A valine lies among arginines on a helix of the target, a small nonpolar spot in a highly charged surface. Nearby are leucines, an isoleucine and a second helix bearing a glutamate and an aspartate. The target is the PIN family toxin component of a toxin-antitoxin system from a Verrucomicrobiota bacterium, and the binder is an antibody Fv. All structures here are predicted, and every verdict on binding is computed from them, not measured.

Target sequence: MKRVVCDTNVILSGMLWNGAPRQVLARIEQGKHNLFTSRVLLEELDRVLRYSKFITIFGKAGLGRRDVLRWMVRNSTIVMAKPLDRPVVLADPSDDCVLACAVSASAEAVVSGDKHLLAIHSFRGIPILTTGRFLAVR

Starting design: VH: EVKLVESGGGLVKLGGSLKLSCAASGFTLSDYLTSWVRQTPEKRLELVAAIDPESGEKYYPDTVKGLFTISRDNAKNTLYLQMSRLKSEDTALYYCTRGDESSIAEYAMAYWGQGTSVTVSS VL: DIVLTQSTSSLSASLGDRVTITCRASQDVHSELSWYQQRPDGTVKLLIYYSKILQSGVPSRFSGSGSGTDYSLTITNLEQEDIATYFCQQTADGPSWTFGGGTKLEIK

Folding the sequences together gives this model.
């Protein structure tokens, strides 16, 4: 059983489109991975879902902001994430919240589509993987 | 510090009217969902009115629709509940409530006042 | 209206115990369920929202779980200040946003 954290883009892409992000979410729904999140990450997801472009895209898909949040709460374990001691991803502070959650959850992987996170490769022994690479690992 | 102080409760005759007030401090009323929740003598909790901060839309359960009116005075930062044609089942402790800072908790009531008591006599 | 049933109206436990309080909804509330603590003096606090998310300032010995129609609140390492009545509330279907009947917790 793998303990995993997904960034916001993986969640959004998996809810909207067919492809590797969707397959990651399906494996979580099937219980093959234990998805971890934090209050801060859920608040970020909610904030992004309120952007007009995502309201439009999700509306065309027949989904609303509440459907995505309901999925997250149903399919994840909430941890109390301690902030990192110092900034790691200066270009995008929200990426530090992903890393903080992963450390607090003792995650075995971070699954991300974010170039800044992926450029780190691993953080405190936790690999940062694309959805495709994550699915290729047993 | 978020604070909610209810007033205006008391003894009222069957069929009468009463206006409750909730003085808010530490936040701007119109920025948050605010509501009135009552606790009956049987200790059951019932929402009786709410007002949405973004739309200003007012919500009432069927039990009080057309009888109770929620309103706010933004200049005084005060929420009101106007109650009309009061019945014995309206006897309760009336709480003023405010929603959470987080929009995820849309209708969860993060802050509560101490309540003001309404007794409807026959 | 969605009916919330807290099947246990009163519950006694010892200090340090683990306690679980249940709430069943008459239909799916999609995890949009909150838990409140009402102390004997009438003070009410939000503990948990969205079935699992701990409110700021609430001790981590409180946790929530469940999905669909079945939800629970768990208190570990029970303390004296936990003497209260606990209410669930659904926020899935308004305008009533109904509450459960409450579970009174006493320390024996």

HC and LC mark residues of the binder's heavy and light chains, numbered sequentially along each chain and not by an antibody scheme. Each mutant is made from the best design so far, the incumbent, and compared with it.

## HC S103I

HC S103, in CDR-H3, forms a hydrogen bond with target D46. The edit replaces it with isoleucine.

The mutant is strongly disfavored by the calculation, which finds no reliable placement for it on the target. Isoleucine has no hydroxyl to offer the carboxylate and would put a branched hydrocarbon beside a charge. Either the lost bond or the added bulk could be responsible. Serine stays.

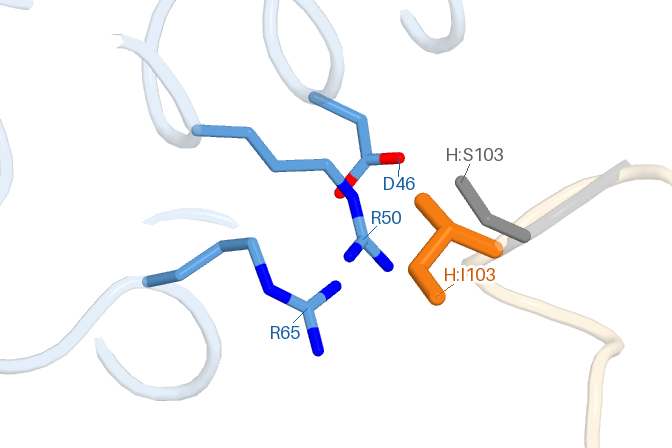
HC S103I, laid onto the incumbent's pose, with the old side chain in gray, the new one in orange and target D46, R50 and R65 in blue. Here and below, any dashes link polar atoms that lie close in one sampled model; the text counts only contacts that most of the models share.

## LC Y50I

The ring of LC Y50, in CDR-L2, rests against target V73. Isoleucine substitutes a smaller, aliphatic side chain.

The prediction puts mutant and incumbent about level. LC I50 still meets V73, but the antibody shifts. HC D52 and HC E54 gain salt bridges to target R66 and R65 respectively, and HC S103 gains a hydrogen bond to R65. Meanwhile HC I104 leaves target D46, LC H30 leaves target R70, and LC E32 loses its salt bridge to target R66. The gains and losses may roughly cancel, so an even result need not mean an unchanged interface. Tyrosine is retained.

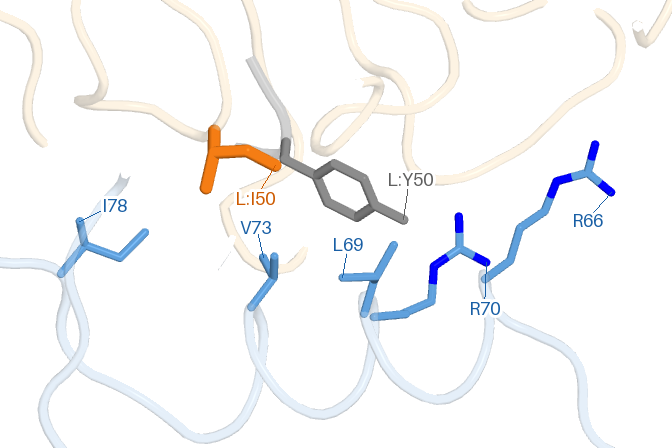
LC Y50I with target R66, L69, R70, V73 and I78.

## HC E106W

HC E106, in CDR-H3, only grazes target R50 and R65. Tryptophan exchanges its negative charge for a large aromatic ring.

This mutant is predicted to bind worse, and its pose is too uncertain for contacts to be read. A carboxylate can attract nearby arginines without pressing against them, so the glutamate may contribute more than its light contact suggests. The indole may also be hard to accommodate. The edit is dropped.

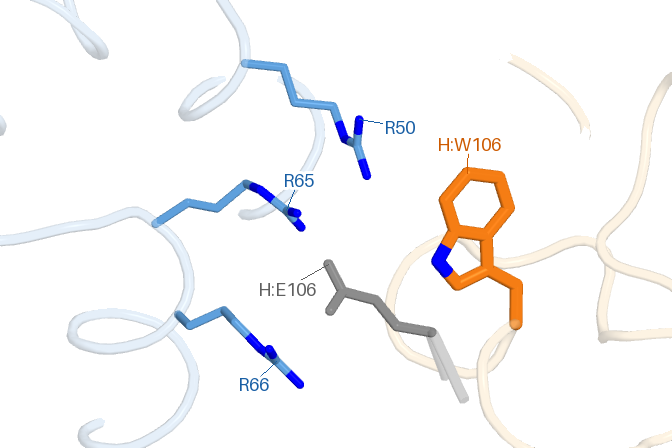
HC E106W with target R50, R65 and R66.

## LC K52I

LC K52, in CDR-L2, donates hydrogen bonds to the backbone of target V73 and S76 and lies against V73 and I78. It is changed to isoleucine.

The predicted effect is large and negative, and no dependable complex emerges. Lysine seems to do two jobs here: its methylene chain covers nonpolar side chains while its amino group reaches backbone carbonyls. Isoleucine keeps the nonpolar character but has neither the reach nor the donor. Lysine remains.

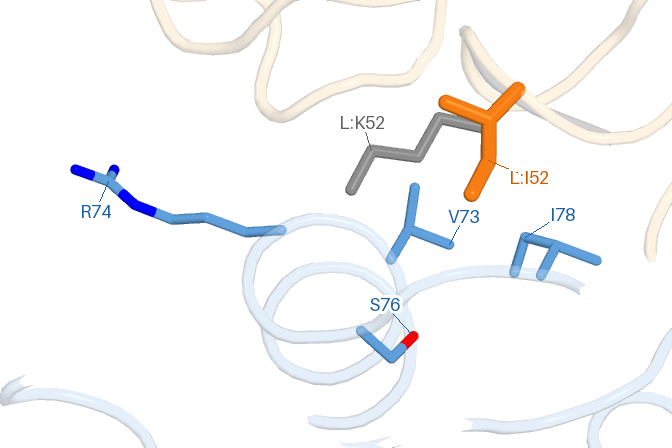
LC K52I, laid onto the incumbent's pose, with target V73, R74, S76 and I78.

## HC I104V

HC I104, in CDR-H3, sits against target L42, E43 and D46. Valine keeps its branched shape but is shorter by one carbon.

The mutant comes out behind in the prediction. HC V104 still touches E43 and D46 but no longer reaches L42. The likely cost is the loss of that leucine, the one hydrophobic partner in the group, which in this setting seems to lie just beyond valine's reach. The incumbent stands.

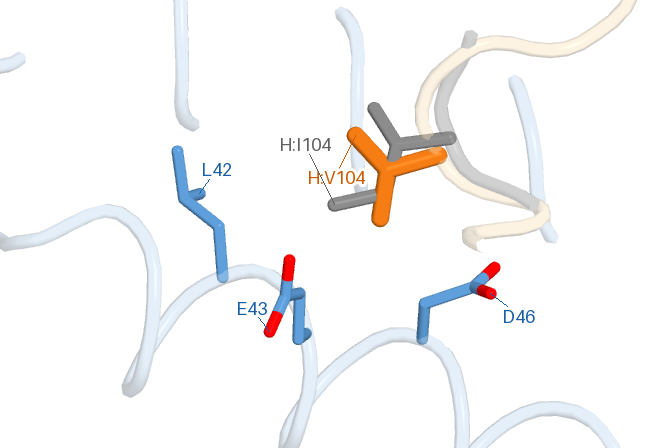
HC I104V with target L42, E43 and D46.

## HC I104H

The same isoleucine, with its contacts to target L42, E43 and D46, is now changed to histidine.

A much weaker binder is expected, and the model cannot settle on how it would dock. A flat, polar imidazole is probably a poor match for the leucine and the carbon stems of the acidic residues. Taken with valine, this suggests that giving up aliphatic character and shape costs more here than giving up a little length. Isoleucine is kept.

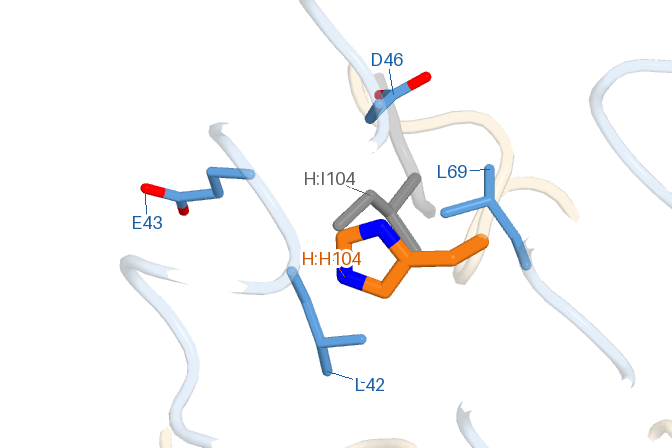
HC I104H with target L42, E43, D46 and L69.

## LC H30V

LC H30, in CDR-L1, leans on target R70. The edit puts valine in its place.

The calculation disfavors this mutant by a wide margin and leaves its binding mode unresolved. A histidine ring can lie along an arginine side chain, presenting a flat surface that tolerates the nearby charge. Valine, short and branched, plausibly cannot do the same. The edit is not carried forward.

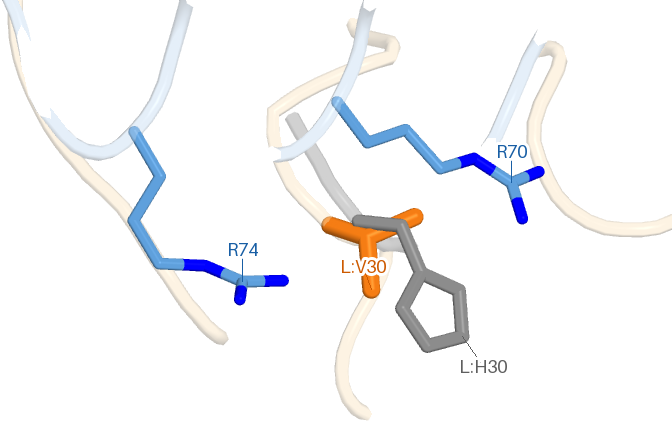
LC H30V with target R70 and R74.

## LC I53E

LC I53, in CDR-L2, makes a nonpolar contact with target L42. Glutamate introduces a negative charge at this spot, with target R39 in the vicinity.

The mutant falls far behind in the prediction, without a trustworthy pose. A carboxylate beside a leucine would have to shed water and get little in return, and R39 apparently does not compensate. A surface rich in arginine need not welcome an acid at every position. Isoleucine stays.

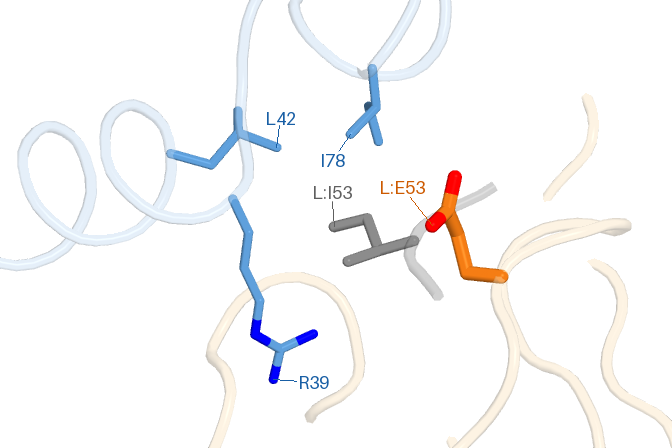
LC I53E with target R39, L42 and I78.

## LC S51K

LC S51, in CDR-L2, makes only glancing contact with target V73. It becomes lysine, which is long and positively charged.

Binding is predicted to be much worse, and the mutant cannot be placed with confidence. The serine's slight contact does not explain so large an effect. Lysine may crowd the loop that holds LC Y50 and LC K52, or be repelled by the target's arginines. Serine is retained.

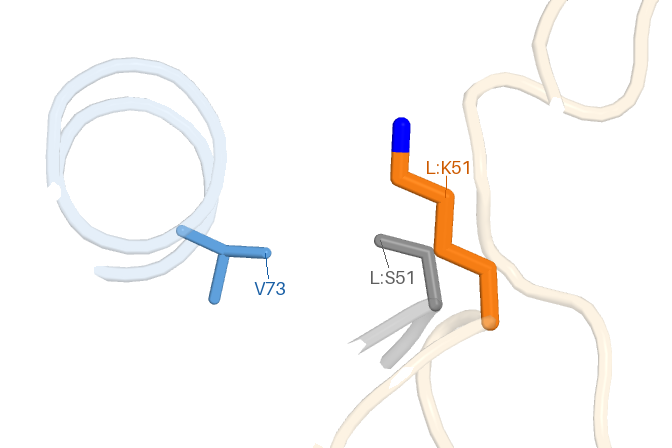
LC S51K with target V73.

## LC S56D

LC S56, at the end of CDR-L2, just brushes target R39. The edit makes it aspartate.

The predicted effect is neutral, although LC D56 does form a salt bridge with R39. An ion pair at the edge of an interface often gains little, because both partners are already well served by water, and that may be the case here. The starting design remains the incumbent.

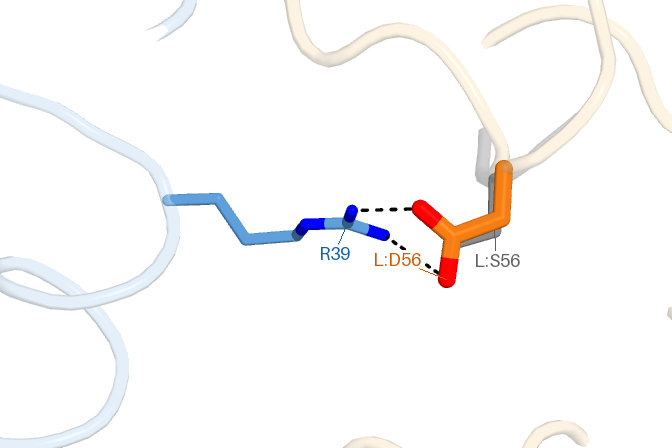
LC S56D with target R39.

## LC S31Y

LC S31, in CDR-L1, is barely within reach of target V73. Tyrosine keeps a hydroxyl but carries it on a large ring.

The mutant is favored by the calculation. LC Y31 lies against target V73 and R74 and forms a hydrogen bond with R74. The larger side chain appears to cover surface that serine leaves open, though this mutant alone cannot separate the value of packing from that of the hydrogen bond. The LC S31Y mutant becomes the incumbent.

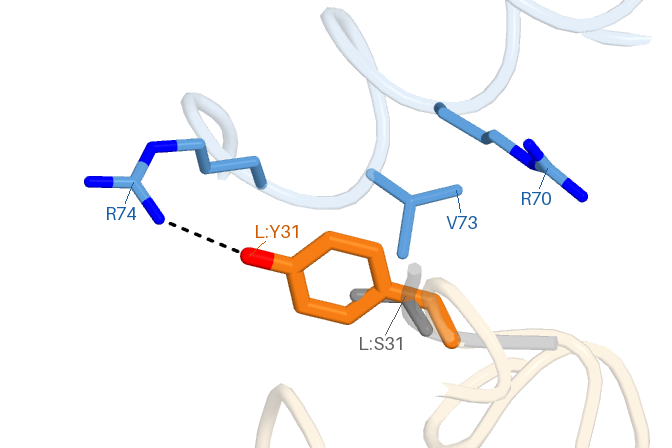
LC S31Y with target R70, V73 and R74.

## LC Y31L

The new tyrosine, which touches target V73 and R74 and hydrogen-bonds to the latter, is changed to leucine. Both ring and hydroxyl are removed.

Leucine is expected to give a stronger binder. It keeps the packing on V73 and R74 without the hydrogen bond. Elsewhere, LC Y50 gains a hydrogen bond to the backbone of target R70 and LC S56 gains one to target R39, while LC I53 loses a contact with target I78.

Since tyrosine and leucine both improve on serine, nonpolar coverage is the likely common benefit, and the bond to R74 looks dispensable. The more compact leucine may also let the neighboring loop settle better. LC L31 is carried forward.

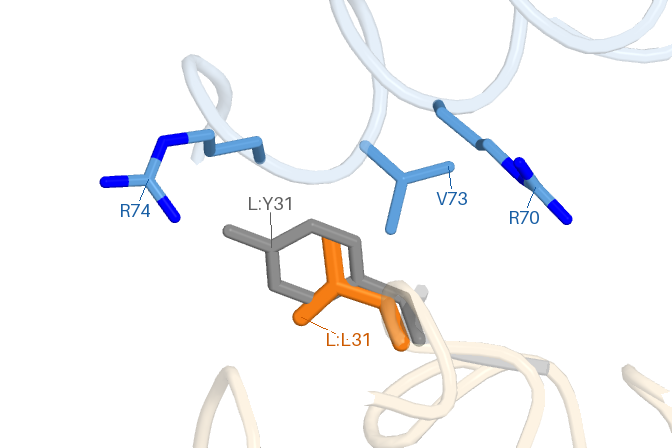
LC Y31L with target R70, V73 and R74.

## HC I104V alongside LC L31

In the present incumbent, HC I104 touches target L69 as well as L42, E43 and D46. It is again shortened to valine.

This time the calculation shows no clear preference. HC V104 gives up L69 but holds L42, E43 and D46, and LC I53 regains target I78. Valine is thus disfavored where it loses L42 and tolerated where it keeps it, which suggests that reaching this leucine matters more than the extra carbon itself. The incumbent keeps isoleucine.

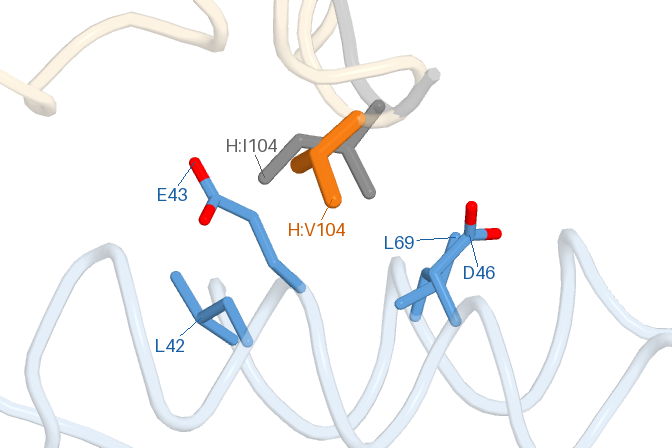
HC I104V in the LC L31 design, with target L42, E43, D46 and L69.

## HC S102A

HC S102, in CDR-H3, sits against target E43 and forms a hydrogen bond with it. Alanine removes only the hydroxyl.

The mutant is predicted to bind worse. HC A102 scarcely meets E43, and other contacts go too: HC I104 with target L42, the salt bridge from HC E106 to target R65, and the bond from LC Y50 to the backbone of target R70. LC I53 picks up target I78, evidently too little to compensate. The hydroxyl probably helps hold CDR-H3 in register, so that its removal is felt across the interface. Serine stays.

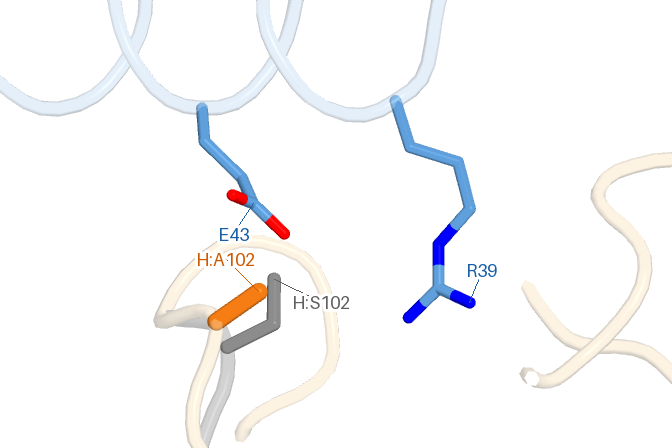
HC S102A with target R39 and E43.

## HC D100N

HC D100, in CDR-H3, forms a salt bridge with target R39. Asparagine has nearly the same shape and no charge.

The two designs come out about even in the prediction. HC N100 has no persistent contact with the target. The hydrogen bonds to R39 from LC S56 and the framework residue LC Y49 disappear, as does the salt bridge from HC E106 to target R65. The contacts do not explain why these losses cost so little, but the result agrees with LC S56D in suggesting that R39 is a minor contributor. Aspartate is retained.

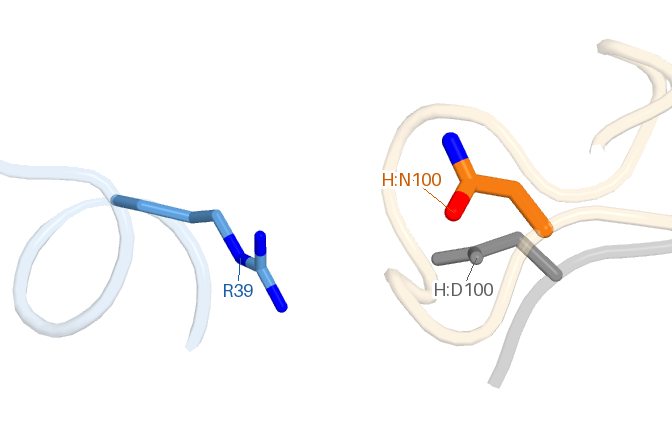
HC D100N with target R39.

## What the target wants

The best design overall differs from the start only by LC S31L, reached by way of tyrosine. It is predicted to bind far better than the starting design, and its interface is modelled with confidence.

Final design: VH: EVKLVESGGGLVKLGGSLKLSCAASGFTLSDYLTSWVRQTPEKRLELVAAIDPESGEKYYPDTVKGLFTISRDNAKNTLYLQMSRLKSEDTALYYCTRGDESSIAEYAMAYWGQGTSVTVSS VL: DIVLTQSTSSLSASLGDRVTITCRASQDVHLELSWYQQRPDGTVKLLIYYSKILQSGVPSRFSGSGSGTDYSLTITNLEQEDIATYFCQQTADGPSWTFGGGTKLEIK

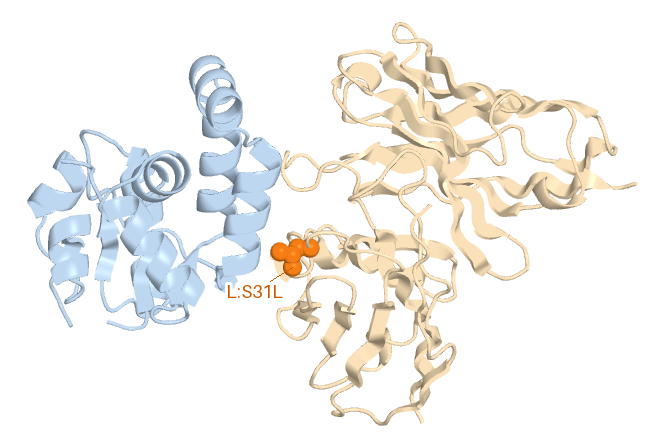
The whole final complex, with the target in pale blue, the binder in pale orange and the side chain changed by LC S31L as orange spheres.

The predictions favor a light chain that surrounds target V73. Of the residues tried at LC 31, leucine does best, covering V73 and R74. LC 52 favors lysine, which joins packing to backbone hydrogen bonds, and LC 30 favors histidine over valine against target R70. LC Y50 spans target L69, R70 and V73, though isoleucine is tolerated in the starting design with a shift of pose. LC E32 pairs with target R66 and R70, and the backbone of LC A92 bonds to R66, but no edit tests either position.

On the acidic helix, the predictions favor small hydroxyl side chains at HC 102 and HC 103, facing target E43 and D46, and an aliphatic residue at HC 104 that reaches target L42. Glutamate is preferred to tryptophan at HC 106, beside target R50 and R65.

The calculations argue against stripping those hydrogen-bond donors, placing histidine at HC 104, or introducing lysine at LC 51 or glutamate at LC 53. Adding or removing a salt bridge to target R39 makes little predicted difference. The computed gain comes from fitting a nonpolar side chain against V73 and R74 while leaving the polar anchors in place.